The target was bacterial 50S ribosomal protein L6, a component of the large ribosomal subunit. The site lay along one of its helices and spread onto nearby loops, strands and a second helix, combining a hydrophobic patch with several lysines.

Target sequence: MARASFKPISIPSGVSFSQTENGYVFKGPKGSVDVVFVPGISLKGEKSDIQLSYSSRPENKAMLGLAVALVKNAISGVTEGFSKVLTLRGTGFKVQKEDSKLTFTIGYSHPIVYPLPKGIDAEIFEPKARDDKEWIADITIKGVDKQLVGQVAAEIRRYRPPDPYKGKGLRYKNEHVRRKLGKRAAGAE

The starting design was a 66-residue minibinder: PDDAGLTPQERENRAMFREIIEDAVEDAGGDPAFLRPLIAIISHGMRAMVPKDARDRITAEVLAEQ

Co-folded model of the target and the binder:
């Protein structure tokens, strides 16, 4: 029975953890992240190797496995960090960053301002020499908390989801944008 | 198909999710009334690591193998 929940998790140098009311906080070079566990799960072991176990209930392998996955994700966040990239498409659209705010000009009657939460930063890349004039910018959302990074990216994308005909708006960089074939004979892939 | 264009981290997260769902099936011991809530907790817990369509597909694949 070679289950991930029973293997020690290696803690890189520069990462520390401490117990909180509902789990643990992990701290590393990139910042800190809270991990919340199902009650009864605790960390055992030394600074460089830890193992999770139930302290007061029969073993539940699936819940231990979930906790292990969340801890590994937290360690990655505080050492490497997480990011999501959004692409803004549409002639005449704009995005600007001022301090900790993003301002979007995306076809509405007024600009939309998105204040970046604490622990989140954004970088804007604007292509200068490009064949694709509809490609306005790439926006990289960065942070140590993968859930928060994803949430911020999703909130921003919701301002103008991609148009199914021309793909104008905000999309994830790797997002497959559904095209409506009923209006065109072209299929072609 | 579902693995095309995935980063190594995205592949690992899906593999971890699959293993955890397999463990949930074993933990449930053939009791669907226990298994369904357990899958729901796991799927919600890993929602930041694995997209919903992948979580649903992997869950269906594991259940079909049982």
């Amino acid at each position: 029975m070679a289950r991930a929940s029973f293997k020690p998790i290696s803690i890189p140098s520069g990462v520390s953890f401490s117990q909180t009311e509902n789990g643990y906080v992990f701290k590393g070079p990139k910042g800190s992240v809270d991990v919340v566990f199902v009650p009864g799960i605790s960390l055992k072991g030394e600074k460089s190797d830890i193992q999770l176990s139930y302290s007061s209930r029969p073993e539940n392998k699936a819940m231990l496995g979930l906790a292990v996955a969340l801890v590994k994700n937290a360690i990655s966040g505080v050492t490497e960090g997480f990011s999501k990239v959004l692409t803004l498409r549409g002639t005449g659209f704009k995005v600007q960053k001022e301090d900790s705010k993003l301002t979007f000009t995306i076809g509405y009657s007024h600009p939309i301002v998105y204040p970046l939460p604490k622990g989140i930063d954004a970088e804007i890349f604007e292509p200068k020499a490009r064949d694709d004039k509809e490609w306005i910018a790439d926006i990289t959302i960065k942070g140590v908390d993968k859930q928060l990074v994803g949430q911020v990216a999703a909130e921003i994308r919701r301002y103008r989801p991609p148009d199914p005909y021309k793909g104008k708006g905000l999309r994830y960089k790797n997002e497959h944008v559904r095209r409506k074939l009923g209006k065109r004979a072209a299929g072609a892939e | 198909p579902d693995d095309a264009g995935l980063t190594p981290q995205e592949r690992e997260n899906r593999a971890m999710f699959r293993e955890i769902i397999e463990d949930a099936v074993e933990d449930a011991g053939g009791d669907p009334a226990f298994l369904r809530p357990l899958i729901a907790i796991i799927s919600h817990g890993m929602r930041a690591m694995v997209p919903k369509d992948a979580r649903d597909r992997i869950t269906a694949e594991v259940l079909a193998e049982q």

Every structure and binding outcome here came from prediction, and nothing was measured.

In the starting model, the binder's first helix laid Met16 and Ile20 against the target, with Asp23, Glu26 and Asp27 gathered around target Lys61. Its second helix covered target Met63 and Leu66. Each mutant was made from, and compared with, the best design so far, called the reference.

The first mutant was Ile20→Leu/Ala24→Phe, both in the binder's first helix. Ile20 had rested on target Ala62 and Gly65, while Ala24 only grazed Ala62. The predicted effect on affinity was strongly detrimental, and the starting design stayed. No reliable bound arrangement emerged. A phenylalanine may have been too bulky so close to the target helix, though either change could have been responsible.

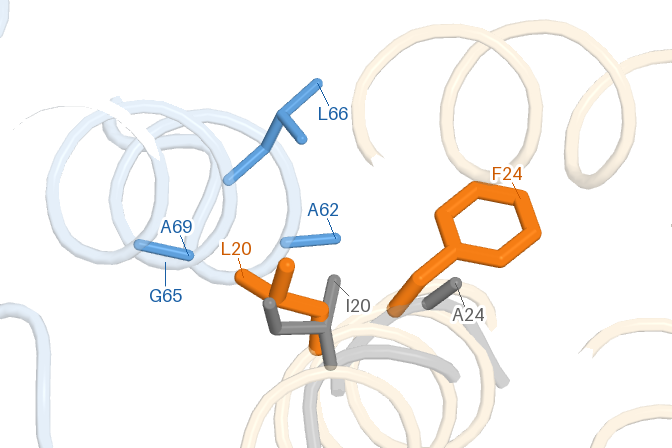
Ile20→Leu/Ala24→Phe overlaid on the reference pose, with old side chains in gray, new ones in orange, and target Ala62, Gly65, Leu66 and Ala69 in blue. Dashes in these pictures mark polar contacts in a single prediction; only those that persist from model to model count as bonds in the text.

Ile20→Asn/Met49→Val altered the same isoleucine along with a binder loop residue that had lain against target Ala69 and Asn73. With these changes, the binder was predicted to hold the target far less firmly. It could not be placed with confidence. Asparagine is costly to bury without hydrogen-bond partners, and valine lacks methionine's reach, so both were plausible liabilities.

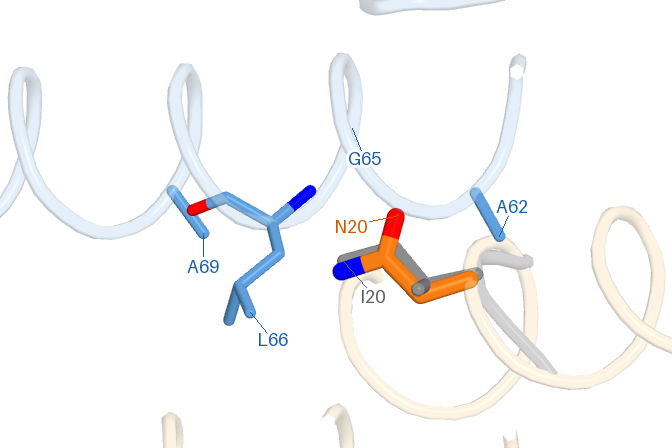
Ile20→Asn overlaid on the reference pose, beside target Ala62, Gly65, Leu66 and Ala69.

Ala24→Met/Met49→Ile replaced the small residue beside target Ala62 and the methionine on target Ala69 and Asn73. Upon these changes, the complex was expected to form much less readily. The binding geometry was again uncertain. Both mutants that enlarged Ala24 had fared badly, suggesting limited room there, although neither changed it alone.

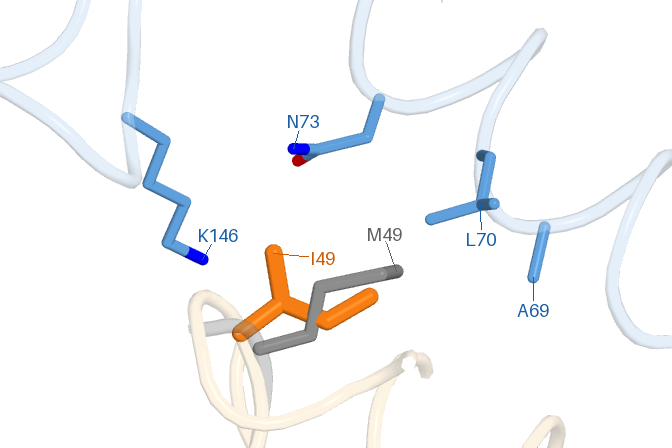
Met49→Ile overlaid on the reference pose, near target Ala69, Leu70, Asn73 and Lys146.

Asp23→Phe/Gly45→Tyr changed one residue in each of the two contacting helices. Asp23 had touched target Lys61 and Ala62 and formed a salt bridge with Arg3, while Gly45 barely reached target Leu66 and Leu70. For this mutant, predicted association was favored over the reference, and both changes were carried forward.

Tyr45 spread across target Val36, Val38, Leu66 and Leu70 and hydrogen-bonded to the backbone of Phe37. Phe23 lost target Arg3 but stayed against Lys61 and Ala62. Elsewhere, binder Glu10 gained a salt bridge to target Lys84 and Ile20 reached target Leu66, while Leu38 loosened from target Met63. Tyrosine seemed well suited, with a ring to cover hydrophobic surface and a hydroxyl for exposed backbone, but its contribution could not be separated from that of Phe23.

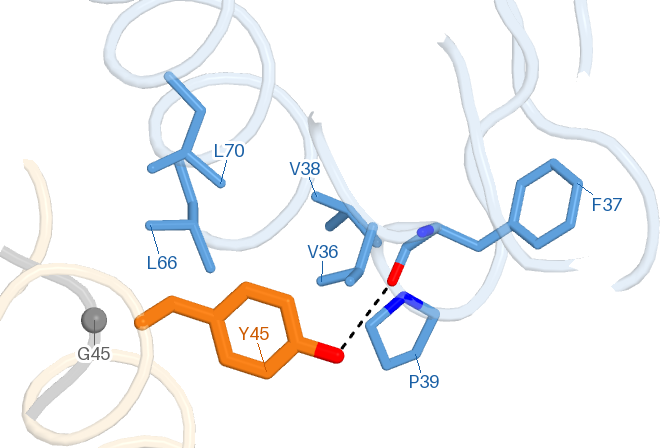
Gly45→Tyr among target Val36, Phe37, Val38, Pro39, Leu66 and Leu70.

Next came Ile20→Leu/Ala48→Asn. Ile20 now sat on target Ala62, Gly65 and Leu66, and Ala48, in the loop after the binder's second helix, leaned on target Gln147. The computed effect on affinity was detrimental. The binder shifted, Leu20 kept target Gly65 and Leu66 but lost Ala62, and Asn48 only brushed target Gln147, Leu148 and Gln151. Leucine's different branching may have fitted this flat surface less well, though the larger, polar Asn48 could also have caused the shift.

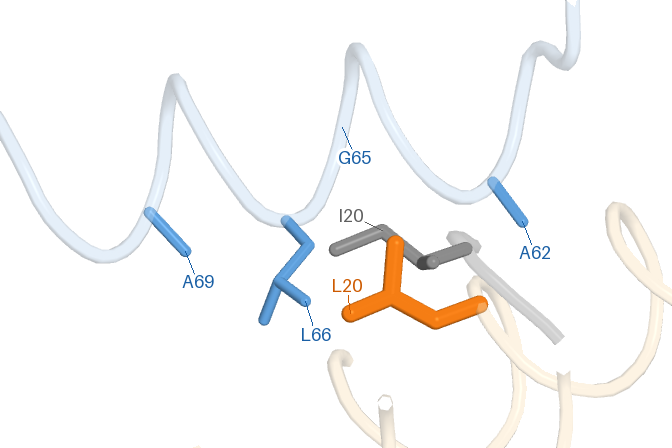
Ile20→Leu against target Ala62, Gly65, Leu66 and Ala69.

Asn13→Trp/Glu19→Trp put two large rings on the binder's first helix. Asn13 had lightly touched target Lys146, and Glu19 had no consistent partner. With this pair, the binder was modelled as holding the target much less firmly. No trustworthy pose was available to explain why. Crowding was one possibility, and the loss of a negative charge near a lysine-rich site was another.

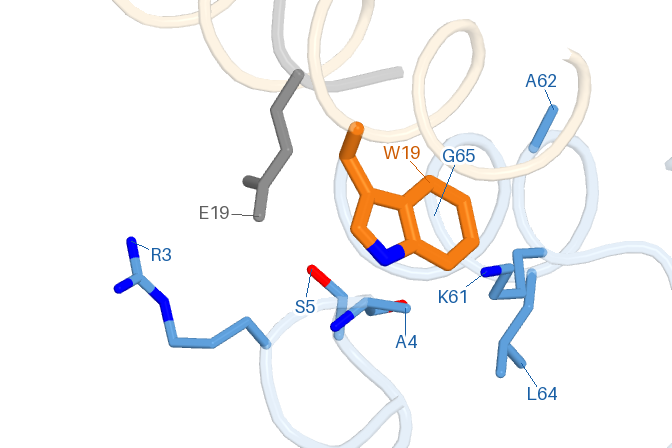
Glu19→Trp overlaid on the reference pose, near target Arg3, Lys61, Ala62, Leu64 and Gly65.

Gln9→Met/Ile20→Phe also stayed within the first helix. Gln9 had skimmed target Ser76, while Ile20 covered target Ala62, Gly65 and Leu66. Upon these changes, the complex was predicted to form far less readily. The mutant found no convincing placement. Alanine and glycine let a partner helix approach closely, so a phenylalanine facing them may have wedged the helices apart.

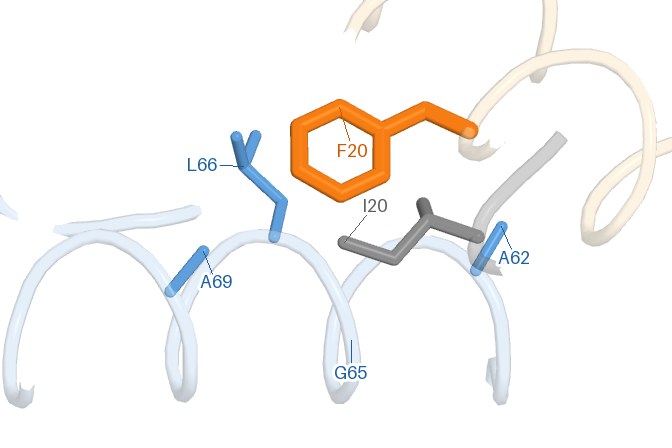
Ile20→Phe beside target Ala62, Gly65, Leu66 and Ala69.

Gln9→Met/Phe23→Thr repeated the change near target Ser76 and replaced the ring lying on target Lys61 and Ala62. For this mutant, computed association was disfavored relative to the reference. Met9 only grazed target Ser76 and Lys146. Thr23 kept the ring's partners, but binder Glu26 lost its salt bridge to target Lys61, and Asp27 lost its packing against target Asn60. The ring may have helped hold that polar cluster in place, although Met9 could have shared the blame.

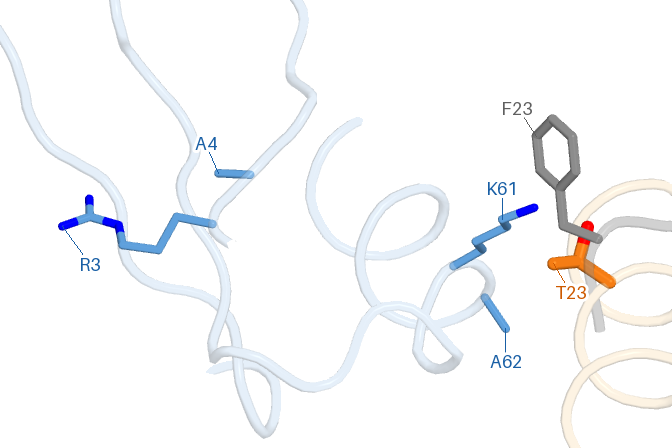
Phe23→Thr with target Arg3, Ala4, Lys61 and Ala62.

Gln9→Glu/Asn13→Asp turned two amides, one helical turn apart, into acids. They had made only glancing contact with target Ser76 and Lys146, respectively. The predicted effect on affinity was beneficial, and this mutant became the reference.

Glu9 and Asp13 both formed salt bridges with target Lys146, and Glu9 also settled against target Phe82. Binder Met49 traded target Ala69 for Lys146, and the backbone of Tyr45 gained a hydrogen bond to target Gln147. Because the side chains hardly changed in size, charge complementarity was the likeliest explanation for the pair's gain.

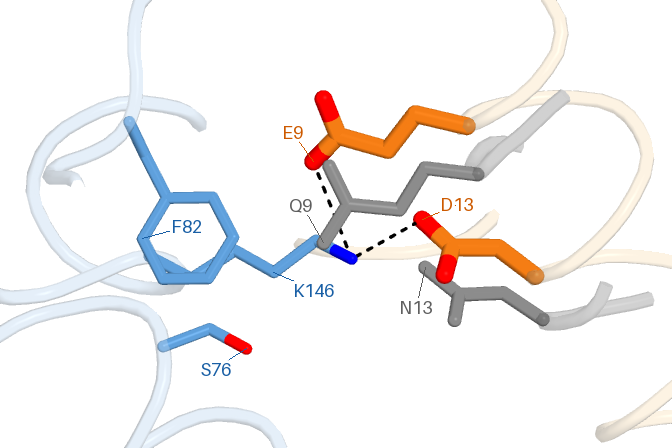
Gln9→Glu/Asn13→Asp with target Ser76, Phe82 and Lys146.

Leu6→Ala/Phe34→Tyr/Ile41→Phe changed the binder's opening loop and second helix. Leu6 had brushed target Asn174, Phe34 had brushed target Pro58, and Ile41 had pressed on target Met63. With these changes, the binder was expected to hold the target about as firmly, so the reference stayed.

Phe41 reached target Pro39, Met63 and Leu66, but Ala6 and Tyr34 had no lasting contacts. Binder Gly5 lost its backbone hydrogen bond to target Asn174, and Glu9 lost its packing against target Phe82 and Lys146. Gains in one region may have cancelled losses in another.

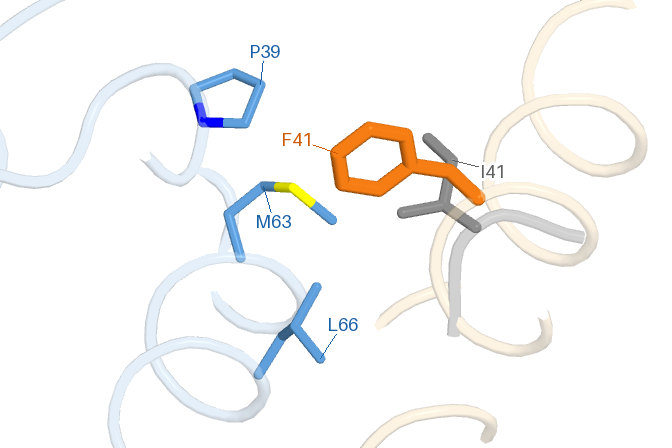
Ile41→Phe with target Pro39, Met63 and Leu66.

Gly5→Ser/Leu38→Phe replaced the loop glycine bonded to target Asn174 and a second-helix leucine that barely met target Asn60 and Met63. Upon these changes, the modelled complex formed less readily. Phe38 leaned on target Asn60, but Ser5 kept only a faint contact with Asn174. Glycine's backbone freedom may have been needed for the hydrogen bond, though a cost from the new ring could not be excluded.

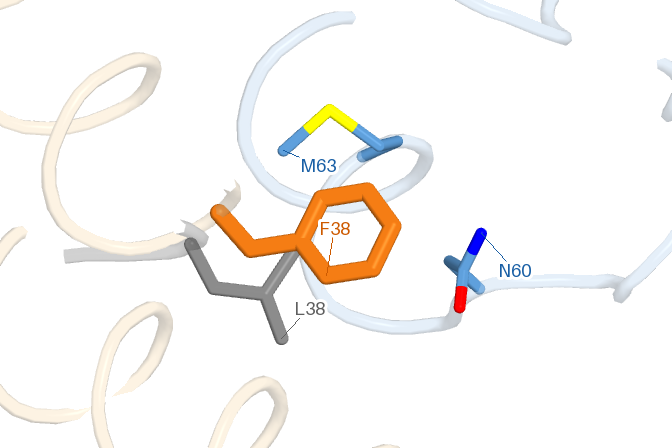
Leu38→Phe beside target Asn60 and Met63.

Leu6→Pro/Glu9→Arg/Met46→Gly spanned the interface. Leu6 had lain near target Asn174, Glu9 had engaged target Phe82 and Lys146, and Met46, on the second helix, had covered target Leu66. For this mutant, predicted association was heavily disfavored relative to the reference. No dependable pose emerged, and each change was suspect: arginine could repel target Lys146, glycine removed hydrophobic bulk and tends to weaken helices, and proline could constrain the loop.

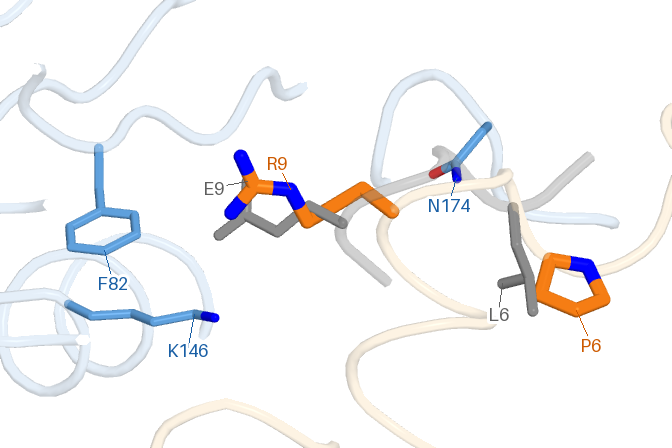
Glu9→Arg/Leu6→Pro overlaid on the reference pose, with target Phe82, Lys146 and Asn174.

Asp13→Ala/Phe23→Met/Ala48→Leu followed. Asp13 had paired with target Lys146, Phe23 had touched target Ala2, Lys61 and Ala62, and Ala48 had rested on target Gln147. The expected effect on affinity was severely detrimental. The binder's position was too uncertain to read contacts from. Removing a salt bridge, losing a flat ring or crowding the loop might each have contributed.

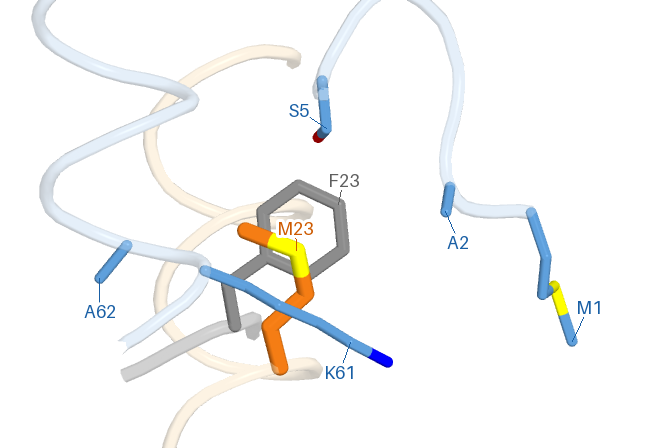
Phe23→Met overlaid on the reference pose, with target Met1, Ala2, Ser5, Lys61 and Ala62.

Pro37→Glu/Ala48→Gly/Pro51→Ser replaced the alanine on target Gln147 and two prolines with no regular target contact, one in the second helix and one in the following loop. With these changes, the binder was predicted to hold the target more firmly, and all three entered the reference.

The contacts did not explain the gain. Glu37 and Ser51 had no steady partners, and Gly48 only skimmed target Lys146, Gln147, Gly150 and Gln151. A less constrained backbone or the added negative charge might have helped.

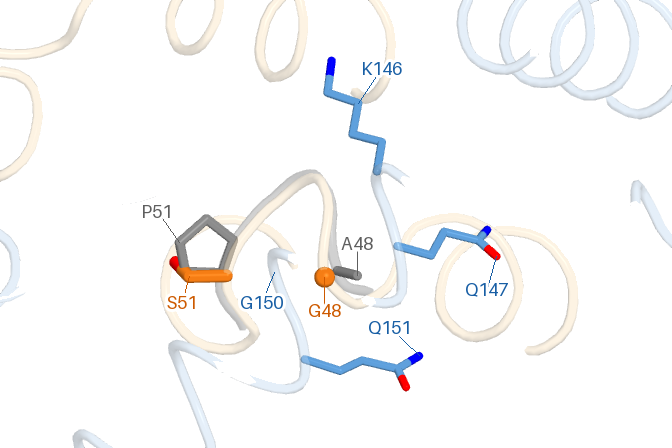
Ala48→Gly/Pro51→Ser with target Lys146, Gln147, Gly150 and Gln151.

Ile20→Met/Asp27→Ile returned to the first helix. Ile20 had sat on target Ala62 and Gly65, while Asp27 had nestled against target Asn60 and Lys61 and hydrogen-bonded to the backbone of Lys61 and Ala62. Upon these changes, the complex was computed to form much less readily. No credible binding mode remained. Aspartate can cap exposed backbone amides at the start of a helix, which isoleucine cannot do. That loss probably mattered, but the other mutants replacing Ile20 had suffered even with Asp27 intact.

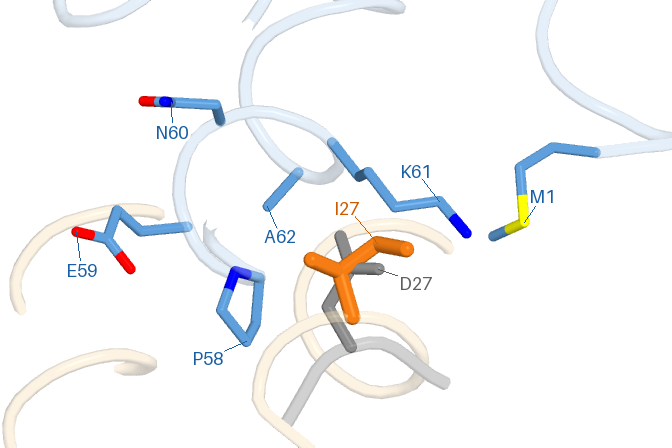
Asp27→Ile with target Pro58, Glu59, Asn60, Lys61 and Ala62.

Leu38→Met/Ile41→Trp/Ile42→Thr reworked the second helix. Leu38 had grazed target Asn60 and Met63, Ile41 had contacted target Pro39 and Met63, and Ile42 had also rested on Met63. For this mutant, predicted association was strongly disfavored relative to the reference.

Met38 met target Met63, Trp41 lay on target Val38 and Met63, and Ile20 regained target Leu66, but Thr42 barely reached the surface. Binder Tyr45 lost both its contact with target Val38 and its hydrogen bond to Phe37. The tryptophan may have displaced the tyrosine, while threonine thinned the hydrophobic cover.

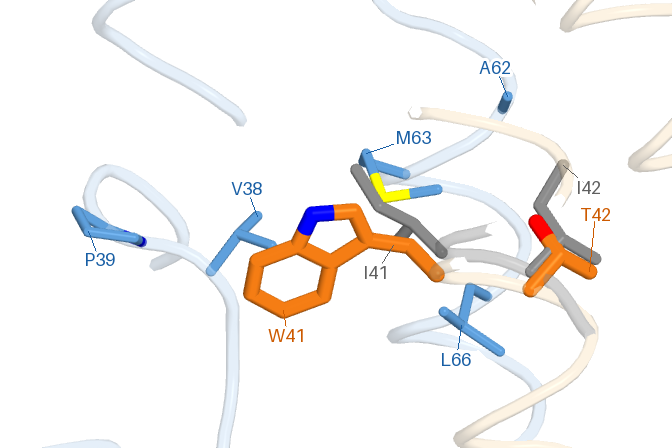
Ile41→Trp/Ile42→Thr with target Val38, Pro39, Ala62, Met63 and Leu66.

The best design overall carried Gln9→Glu/Asn13→Asp/Asp23→Phe/Pro37→Glu/Gly45→Tyr/Ala48→Gly/Pro51→Ser. Its predicted binding was far better than that of the starting design, and its interface was modelled with confidence.

Final sequence: PDDAGLTPEEREDRAMFREIIEFAVEDAGGDPAFLRELIAIISHYMRGMVSKDARDRITAEVLAEQ

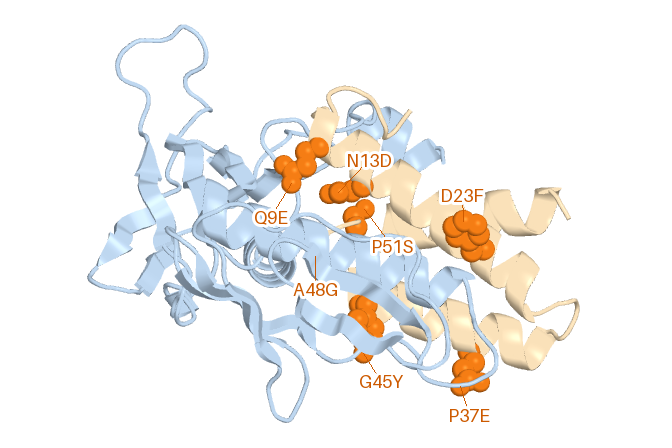
The whole final complex, with the target in pale blue, the binder in pale orange, and side chains that differ from the start as orange spheres.

Against this target, the predictions favored a closely fitted hydrophobic center. On the binder's first helix, that meant Met16 on target Ala69, the branched Ile20 on target Ala62 and Gly65, and an aromatic Phe23 on target Lys61 and Ala62. On the second, Ile41, Ile42 and Met46 covered target Met63 and Leu66, while Tyr45 combined hydrophobic packing with a hydrogen bond to the backbone of target Phe37.

Around that center, they favored acids facing the target's lysines: Glu9 and Asp13 for Lys146, Glu10 for Lys84, and Glu26 for Lys61. Binder Asp27 capped the target helix. In the binder's loops, Gly5 hydrogen-bonded to target Asn174, Met49 reached target Asn73 and Lys146, and position 48 stayed small.

Since changes always came in groups, the warnings about individual positions remained tentative. The predictions argued against replacing binder Ile20, enlarging Ala24 or residue 48, removing the acids at positions 9, 13 and 27, and adding bulk at position 41 if it cost Tyr45 its contacts.